Biochemist: The nanobody covers a largely helical surface of a carrier domain-containing protein from Caudoviricetes, where hydrophobic side chains lie among acidic ones.

The target sequence is MLHINVVTSAVIQCLHALPTPRLNVNVAPFMAQPDTLVLDMGLDSLDWVEFAMALEDYEGIDCEVPDKLVSELVKQAEAQYLTVQQFCELLAARL

The starting nanobody is EVQLVESGGGLVQAGGSLRLSCAASGFTVSRYVNYWYRQAPGKEREWVAAISTRGSTYYADSVKGRFTISRDNSKNTVYLQMNSLKPEDTAVYYCNVRNLRPFEPSEDYWGQGTQVTVSS

Co-folded model of the target and the binder:
């Protein structure tokens, strides 16, 4: 199990770095913060695929991050109105 | 100089198959995430498939089960095998590479595109 501080930093940096325009908006409000609801980021399936691939390449993540794990946790986070921080806690428990 | 060159497009009847190739020079494809996108006339460019640096593959719902992305590192080339083609697949297909790692320079390279036309 990876340290929560490592996972939280990796998640936030990978979310921040996504090269994603959505609709006609890609502004600073899309920057993830720990208290941001995962649902409110408005990320689509490609965004989450790119996030998973970025996380695999992130220095400090030294284990495999399967896309199915990320997609499952994202569905849970959206359904349960979880924050980015709570998403990181779920992810860290599984890595 | 970085270059991506798509090939393999053409005219095919519905139900048919094509294999697209994206030959890269100036960089190593396996160090980047590789994508296929397509754009039909009058529509926005849409994502089709991706292959990660580790070789994991991902697909848009509209092509799952019909299209397969692959990579041959010895040829520095990415492929898109398109089976069971439909007229709706008619588009210019583009290969694209990106560096998704935070704290590294942004790198986003596109090919010129290859036309795929699926007749009914």
């Amino acid at each position: 199990m990876l340290h929560i501080n490592v996972v939280t930093s990796a998640v936030i940096q990978c979310l921040h770095a996504l090269p994603t325009p959505r609709l006609n908006v890609n502004v600073a409000p899309f920057m993830a913060q720990p208290d941001t609801l995962v649902l409110d980021m408005g990320l689509d399936s490609l965004d989450w695929v790119e996030f998973a691939m970025a996380l695999e390449d992130y220095e400090g993540i030294d284990c495999e991050v399967p896309d199915k794990l990320v997609s499952e946790l994202v569905k849970q986070a959206e359904a349960q109105y979880l924050t980015v921080q709570q998403f990181c806690e779920l992810l860290a428990a599984r890595l | 100089e970085v270059q991506l060159v798509e090939s393999g497009g053409g005219l095919v009847q519905a139900g048919g198959s094509l294999r697209l190739s994206c030959a890269a020079s100036g960089f190593t494809v396996s160090r980047y995430v590789n994508y296929w996108y397509r754009q039909a006339p009058g529509k926005e460019r849409e994502w089709v498939a991706a292959i990660s640096t580790r070789g994991s593959t991902y697909y848009a719902d509209s092509v799952k089960g019909r299209f397969t992305i692959s990579r041959d590192n010895s040829k520095n080339t990415v492929y898109l095998q398109m089976n069971s083609l439909k007229p709706e697949d008619t588009a210019v297909y583009y290969c694209n590479v990106r560096n998704l790692r935070p704290f590294e320079p942004s790198e986003d390279y596109w090919g010129q595109g290859t036309q795929v036309t699926v007749s009914s």

How do they meet?

Structural biologist: Every complex here is a computer model, and every outcome is predicted rather than measured. Numbering each chain sequentially, the nanobody's CDR1 and CDR2 surround target M53, with CDR2 extending toward the acidic E56 and D57. CDR3 runs from target E50 across to Q13, C14 and A17, while framework W47 rests against target L46. Each candidate is compared with the template, the best design so far.

Biochemist: What verdict would you give Y35->H, in CDR1?

Structural biologist: Favourable; predicted binding goes up, and this becomes the template. Histidine touches and hydrogen-bonds to target E50 just as tyrosine does, so the contacts leave the gain unexplained.

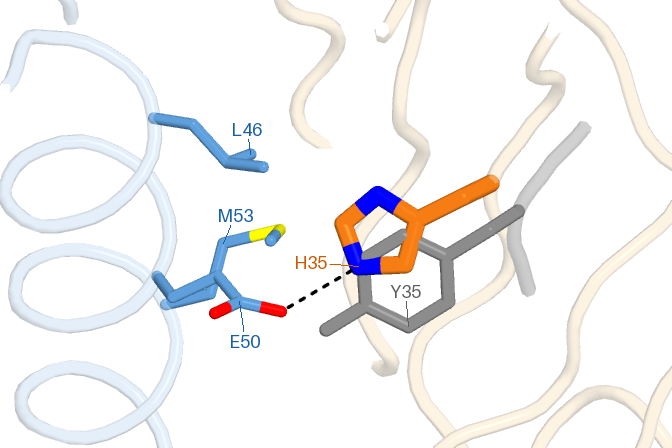
Y35->H near target L46, E50 and M53, with the old side chain gray, the new one orange and target residues blue. Only one of the repeated predictions is pictured each time, with dashes for its possible hydrogen bonds; the text follows the consensus of the predictions, so the two can differ.

Biochemist: Do R54->K and Y58->F in CDR2, with P102->V in CDR3, improve recognition?

Structural biologist: Yes, predicted recognition improves, and all three enter the template. Where arginine leans on target E56, lysine also lies along D62, C63 and E64, forming salt bridges with D57 and D62. Binder F58 keeps target V49 and M53 and adds A52 and D67. V102 holds target Q13, C14 and A17 but loses Y58, and binder L100 leaves target P19. The salt bridges plausibly help, though no change can be credited individually.

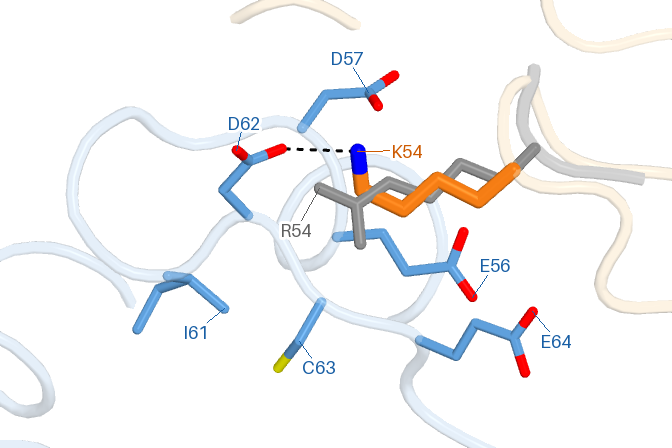
R54->K among target E56, D57, D62, C63 and E64.

Biochemist: Does K54->H favour or disfavour binding?

Structural biologist: It strongly disfavours predicted binding. Histidine still touches target E56 and C63 and hydrogen-bonds to D62, but the salt bridges vanish. Shorter and mostly uncharged, it seems a poor partner for this acidic cluster.

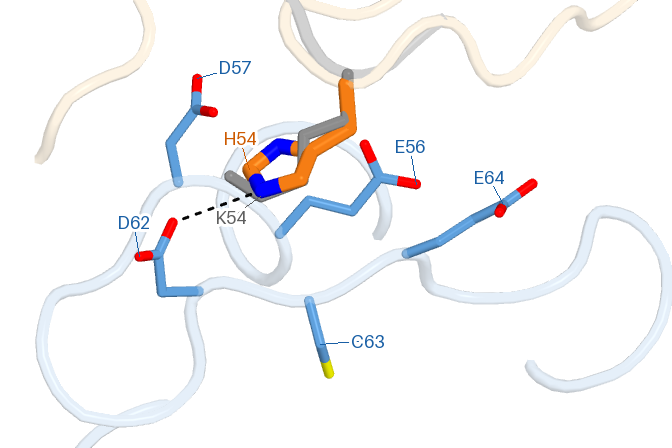
K54->H beside target E56, D57, D62 and C63.

Biochemist: What is your verdict on S56->E, in CDR2?

Structural biologist: Very unfavourable; predicted binding falls steeply. The serine hydrogen-bonds to target E56, whereas glutamate brings negative charge close to target E56 and D67. Binder S52 also loses its hydrogen bond to that E56, and binder W47 and A50 lose target V49 and M53, respectively. Repulsion probably unsettles the neighbourhood.

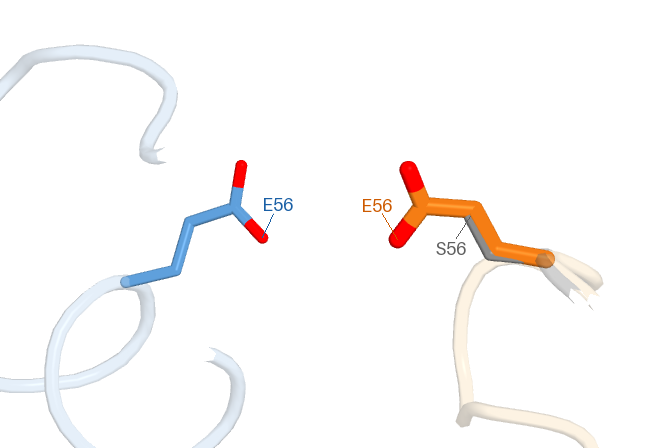
S56->E near target E56, with the old binder laid onto the new pose.

Biochemist: Is recognition better with L100->V, in CDR3?

Structural biologist: No, predicted recognition is essentially unaffected, and the template stays. Leucine reaches target E50, M53 and A54, the shorter valine only A54. Binder H35 also stops resting against target E50. Apparently those extra contacts are dispensable.

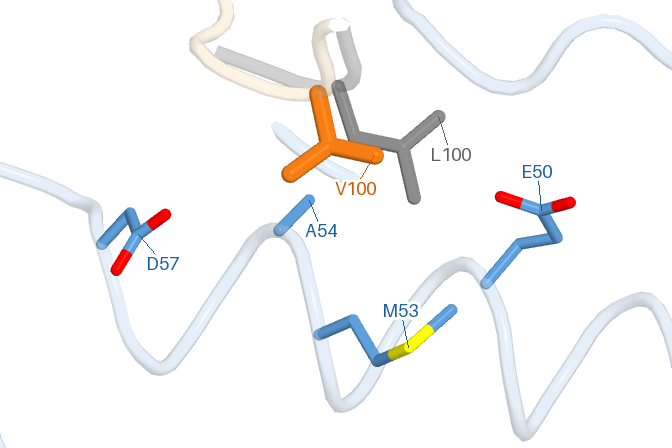
L100->V near target E50, M53 and A54.

Biochemist: Comment on S56->Y and F58->Y together with R98->Q in CDR3.

Structural biologist: They heavily disfavour predicted binding. The model cannot place this candidate reliably, so its contacts are unknown. The changes remove the serine that bonds to target E56 and the arginine that pairs with target E50, and restore a hydroxyl near target V49 and M53. The blame cannot be divided.

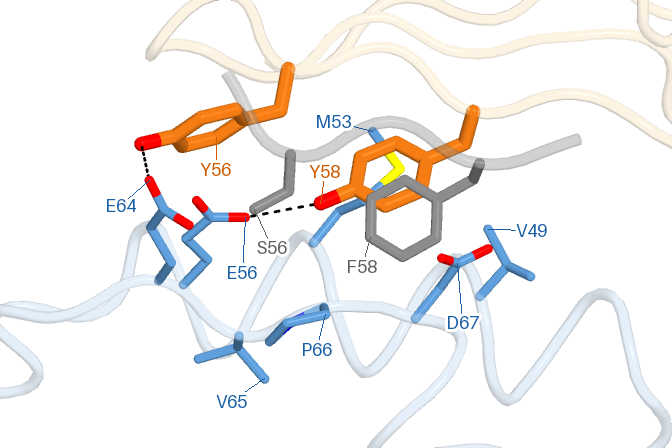
F58->Y and S56->Y near target V49, M53, E56 and D67.

Biochemist: How would you judge R98->Q, R101->K and F103->W, all in CDR3?

Structural biologist: Neutral; predicted binding is about flat, so the template stands. Glutamine replaces the salt bridge to target E50 with a hydrogen bond. K101 lacks arginine's steady contact with target D57, and W103 only grazes target Y58, where phenylalanine meets both Q13 and Y58. Binder H35 loses target E50 and K54 its bridge to target D57, while L100 gains target P19. In this combination, at least, the charge at binder position 98 is not essential.

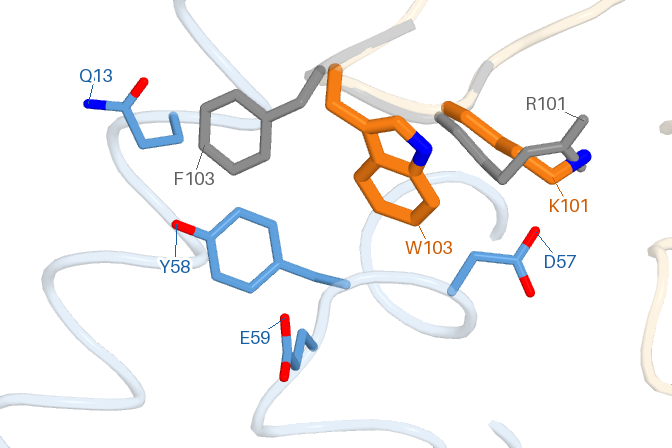
F103->W and R101->K near target Q13, D57 and Y58.

Biochemist: Does S56->D improve recognition?

Structural biologist: No, predicted recognition worsens sharply. Aspartate trades the serine's hydrogen bond for like-charge proximity to target E56 and E64. Binder S52 loses its bond to target E56, and K54 loses target D62. Both acids fail here, suggesting that charge is the problem rather than length.

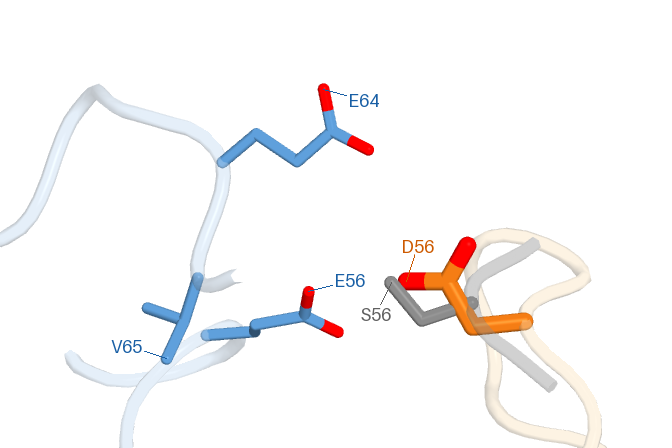
S56->D near target E56, E64 and V65.

Biochemist: Do S56->Q, R98->V and L100->P favour binding or disfavour it?

Structural biologist: They greatly disfavour it in the prediction, and no dependable arrangement emerges. They replace side chains that engage target E56, E50, M53 and A54, and proline could also constrain the CDR3 backbone. Any of these might contribute.

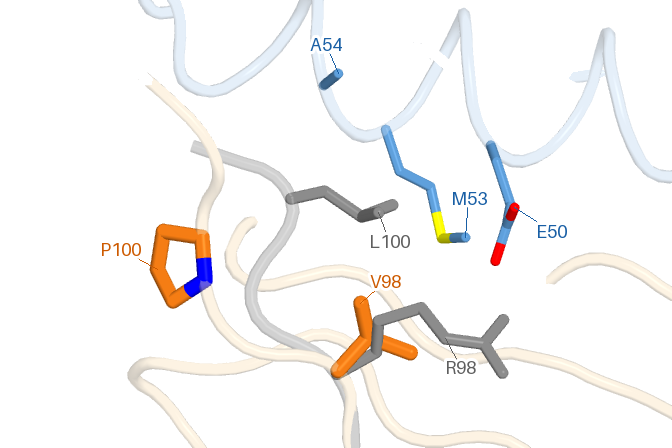
L100->P and R98->V near target E50, M53 and A54, with the variant laid onto the earlier design's pose.

Biochemist: What verdict does F103->W get by itself?

Structural biologist: Unfavourable; predicted binding goes down. The larger ring keeps target Y58 but loses Q13, and binder K54 loses its bridge to target D57. Tryptophan may fit this edge less well, although the earlier neutral combination also contains it, so the cost seems to depend on context.

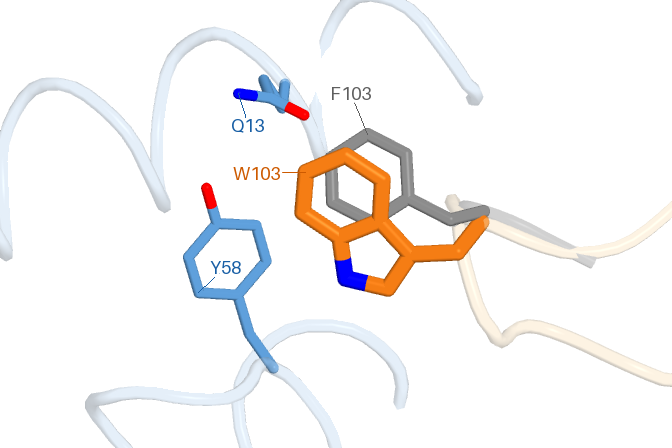
F103->W beside target Q13 and Y58.

Biochemist: Would S56->Q, V102->E and F103->S give better recognition?

Structural biologist: No, predicted recognition is far worse, and the binder's position becomes uncertain. The hydrophobic pair facing target Q13, C14, A17 and Y58 turns polar, which could be costly, but the serine that bonds to target E56 goes at the same time.

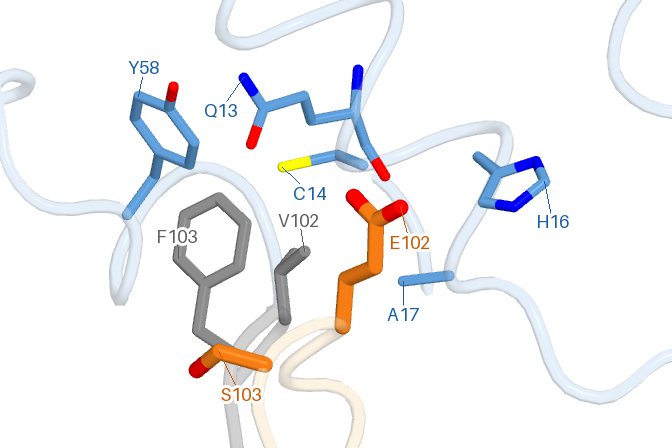
V102->E and F103->S near target Q13, C14, A17 and Y58.

Biochemist: Which way does T53->N, in CDR2, push binding?

Structural biologist: It markedly disfavours predicted binding. Asparagine preserves the hydrogen bond to target D57 but not threonine's snug contact with it. Next door, binder K54 loses its bridge to target D57 and its contact with E64. Threonine's branched shape may help position the loop.

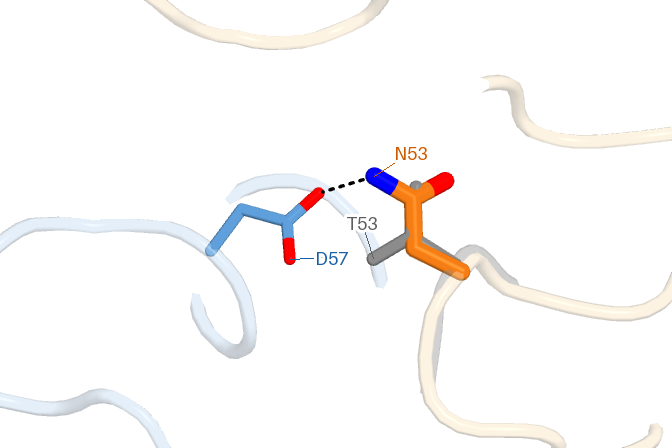
T53->N beside target D57.

Biochemist: What is the verdict on H35->F?

Structural biologist: Favourable; predicted binding rises, and this is the new template. Phenylalanine gives up histidine's contact and hydrogen bond with target E50 and settles against L46 and M53. A wholly nonpolar ring appears to suit these hydrophobic neighbours better than either tyrosine or histidine.

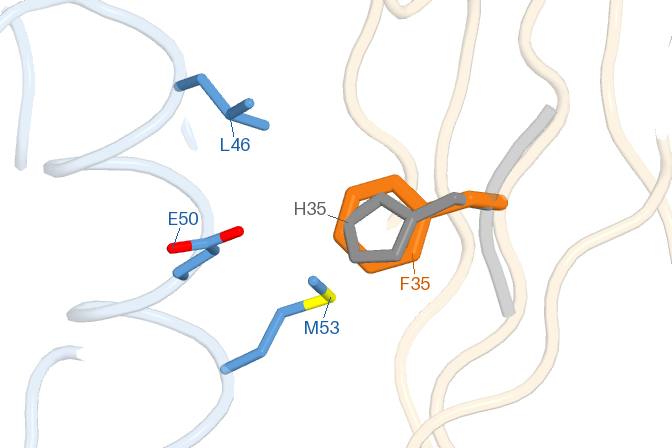
H35->F among target L46, E50 and M53.

Biochemist: Does V33->I in CDR1, with S56->R and F58->M, improve recognition?

Structural biologist: No, predicted recognition drops steeply, with no trustworthy placement. In the template, binder V33 and F58 both touch target M53, and S56 bonds to target E56. Arginine might seem suited to an acidic surface, but either its bulk or the reshaped contacts around the methionine could be at fault.

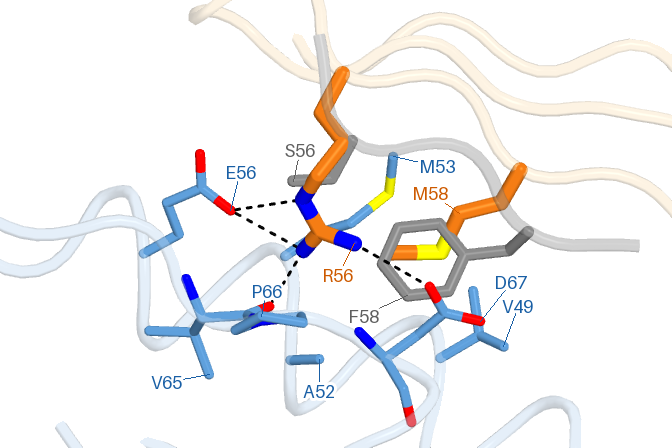
F58->M and S56->R near target V49, M53, E56 and D67.

Biochemist: Comment on I51->L and S52->N in CDR2, plus F103->L.

Structural biologist: They strongly disfavour predicted binding and leave the complex ill defined. In the template, binder I51 just brushes target M53, S52 sits against it while bonding to target E56, and F103 rests on target Y58. Asparagine could crowd the serine's site, but this candidate cannot separate the effects.

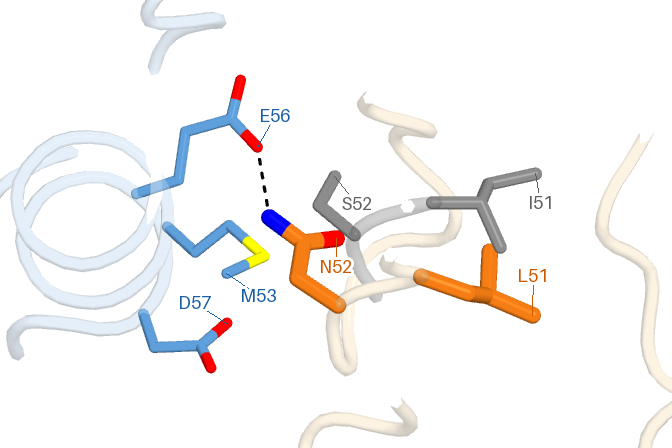
S52->N and I51->L near target M53, E56 and D57.

Biochemist: How do you rate S52->K?

Structural biologist: Very unfavourable; predicted binding plunges, and the model finds no convincing fit. Serine's place against target M53 and E56 probably leaves too little room for lysine, however attractive its charge. That would fit the asparagine result too.

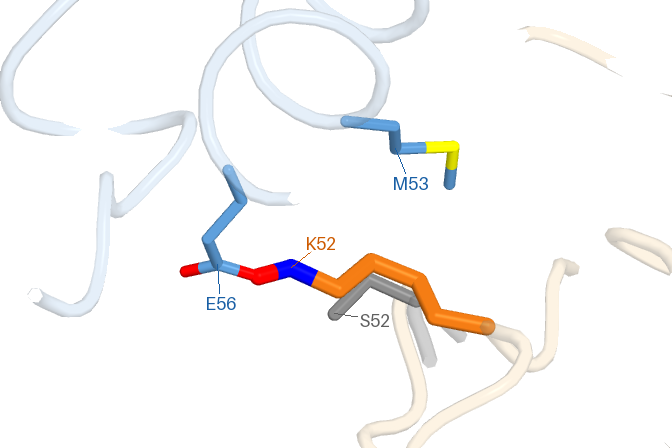
S52->K beside target M53 and E56.

Biochemist: Does I51->L alone improve recognition?

Structural biologist: No, predicted recognition hardly moves, and the template keeps isoleucine. Either side chain only skims target M53. This points toward S52->N, F103->L or both as the trouble in the earlier combination.

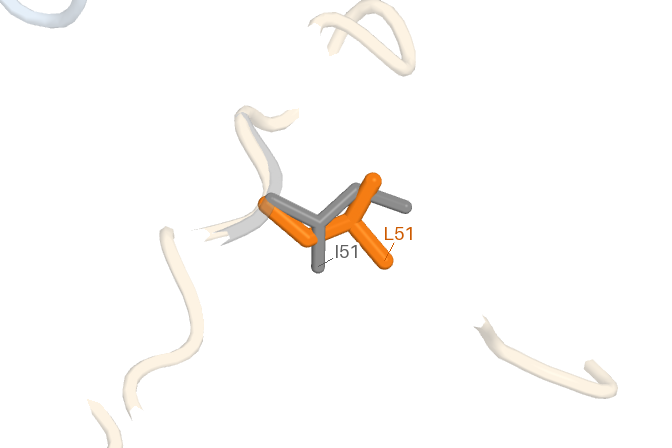
I51->L, with no target residue close enough to be drawn.

Biochemist: Is binding favoured or disfavoured by K54->T?

Structural biologist: It is heavily disfavoured in the prediction. Threonine touches and hydrogen-bonds to target E56, but loses D62, C63, E64 and the salt bridges to D57 and D62. Binder F35 gains contact with target E50, without making up the loss. As with histidine, a neutral hydrogen bond seems a poor substitute for lysine's reach and charge.

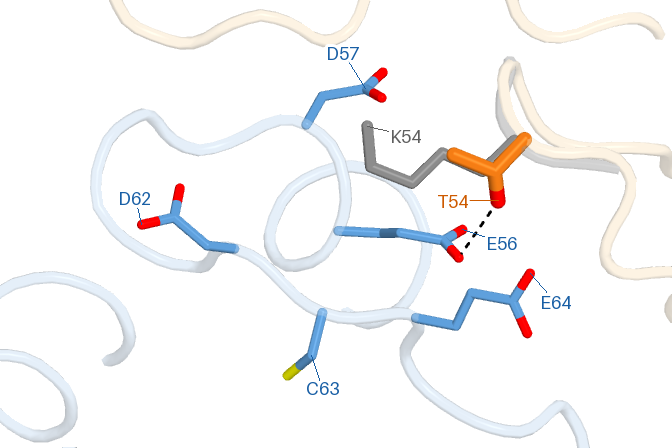
K54->T near target E56, D57, D62 and E64.

Biochemist: Which design comes out best overall?

Structural biologist: The one carrying Y35->F, R54->K, Y58->F and P102->V. Its predicted binding is far better than the starting nanobody's, and its interface is modelled with confidence.

Its sequence is EVQLVESGGGLVQAGGSLRLSCAASGFTVSRYVNFWYRQAPGKEREWVAAISTKGSTFYADSVKGRFTISRDNSKNTVYLQMNSLKPEDTAVYYCNVRNLRVFEPSEDYWGQGTQVTVSS

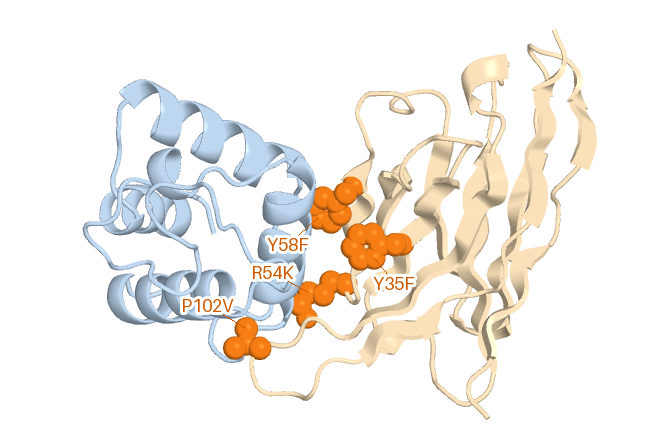
The whole final complex, with the target pale blue, the binder pale orange and side chains that differ from the start as orange spheres.

Biochemist: So what does this target want from a binder?

Structural biologist: The predictions favour hydrophobic cover over target L46, V49 and M53, supplied by binder V33, F35, W47, A50 and F58. At binder position 35, phenylalanine does better than rings that hydrogen-bond to the target.

For the target's acidic E56, D57 and D62, they favour a precisely shaped CDR2: small serines at 52 and 56, threonine at 53, and a long, positive lysine at 54. In CDR3, the best design uses the nonpolar V102 and F103 against target Q13, C14, A17 and Y58, though valine's own contribution is never isolated. Binder positions 51 and 100 tolerate the conservative swaps tried, and 98 and 101 accept substitutions in one combination.

The predictions argue against acids at binder position 56, short neutral residues at 54, asparagine at 53, tryptophan alone at 103 and lysine at 52. Even on this acidic surface, positive charge appears to help only where the side chain has room to reach its partners.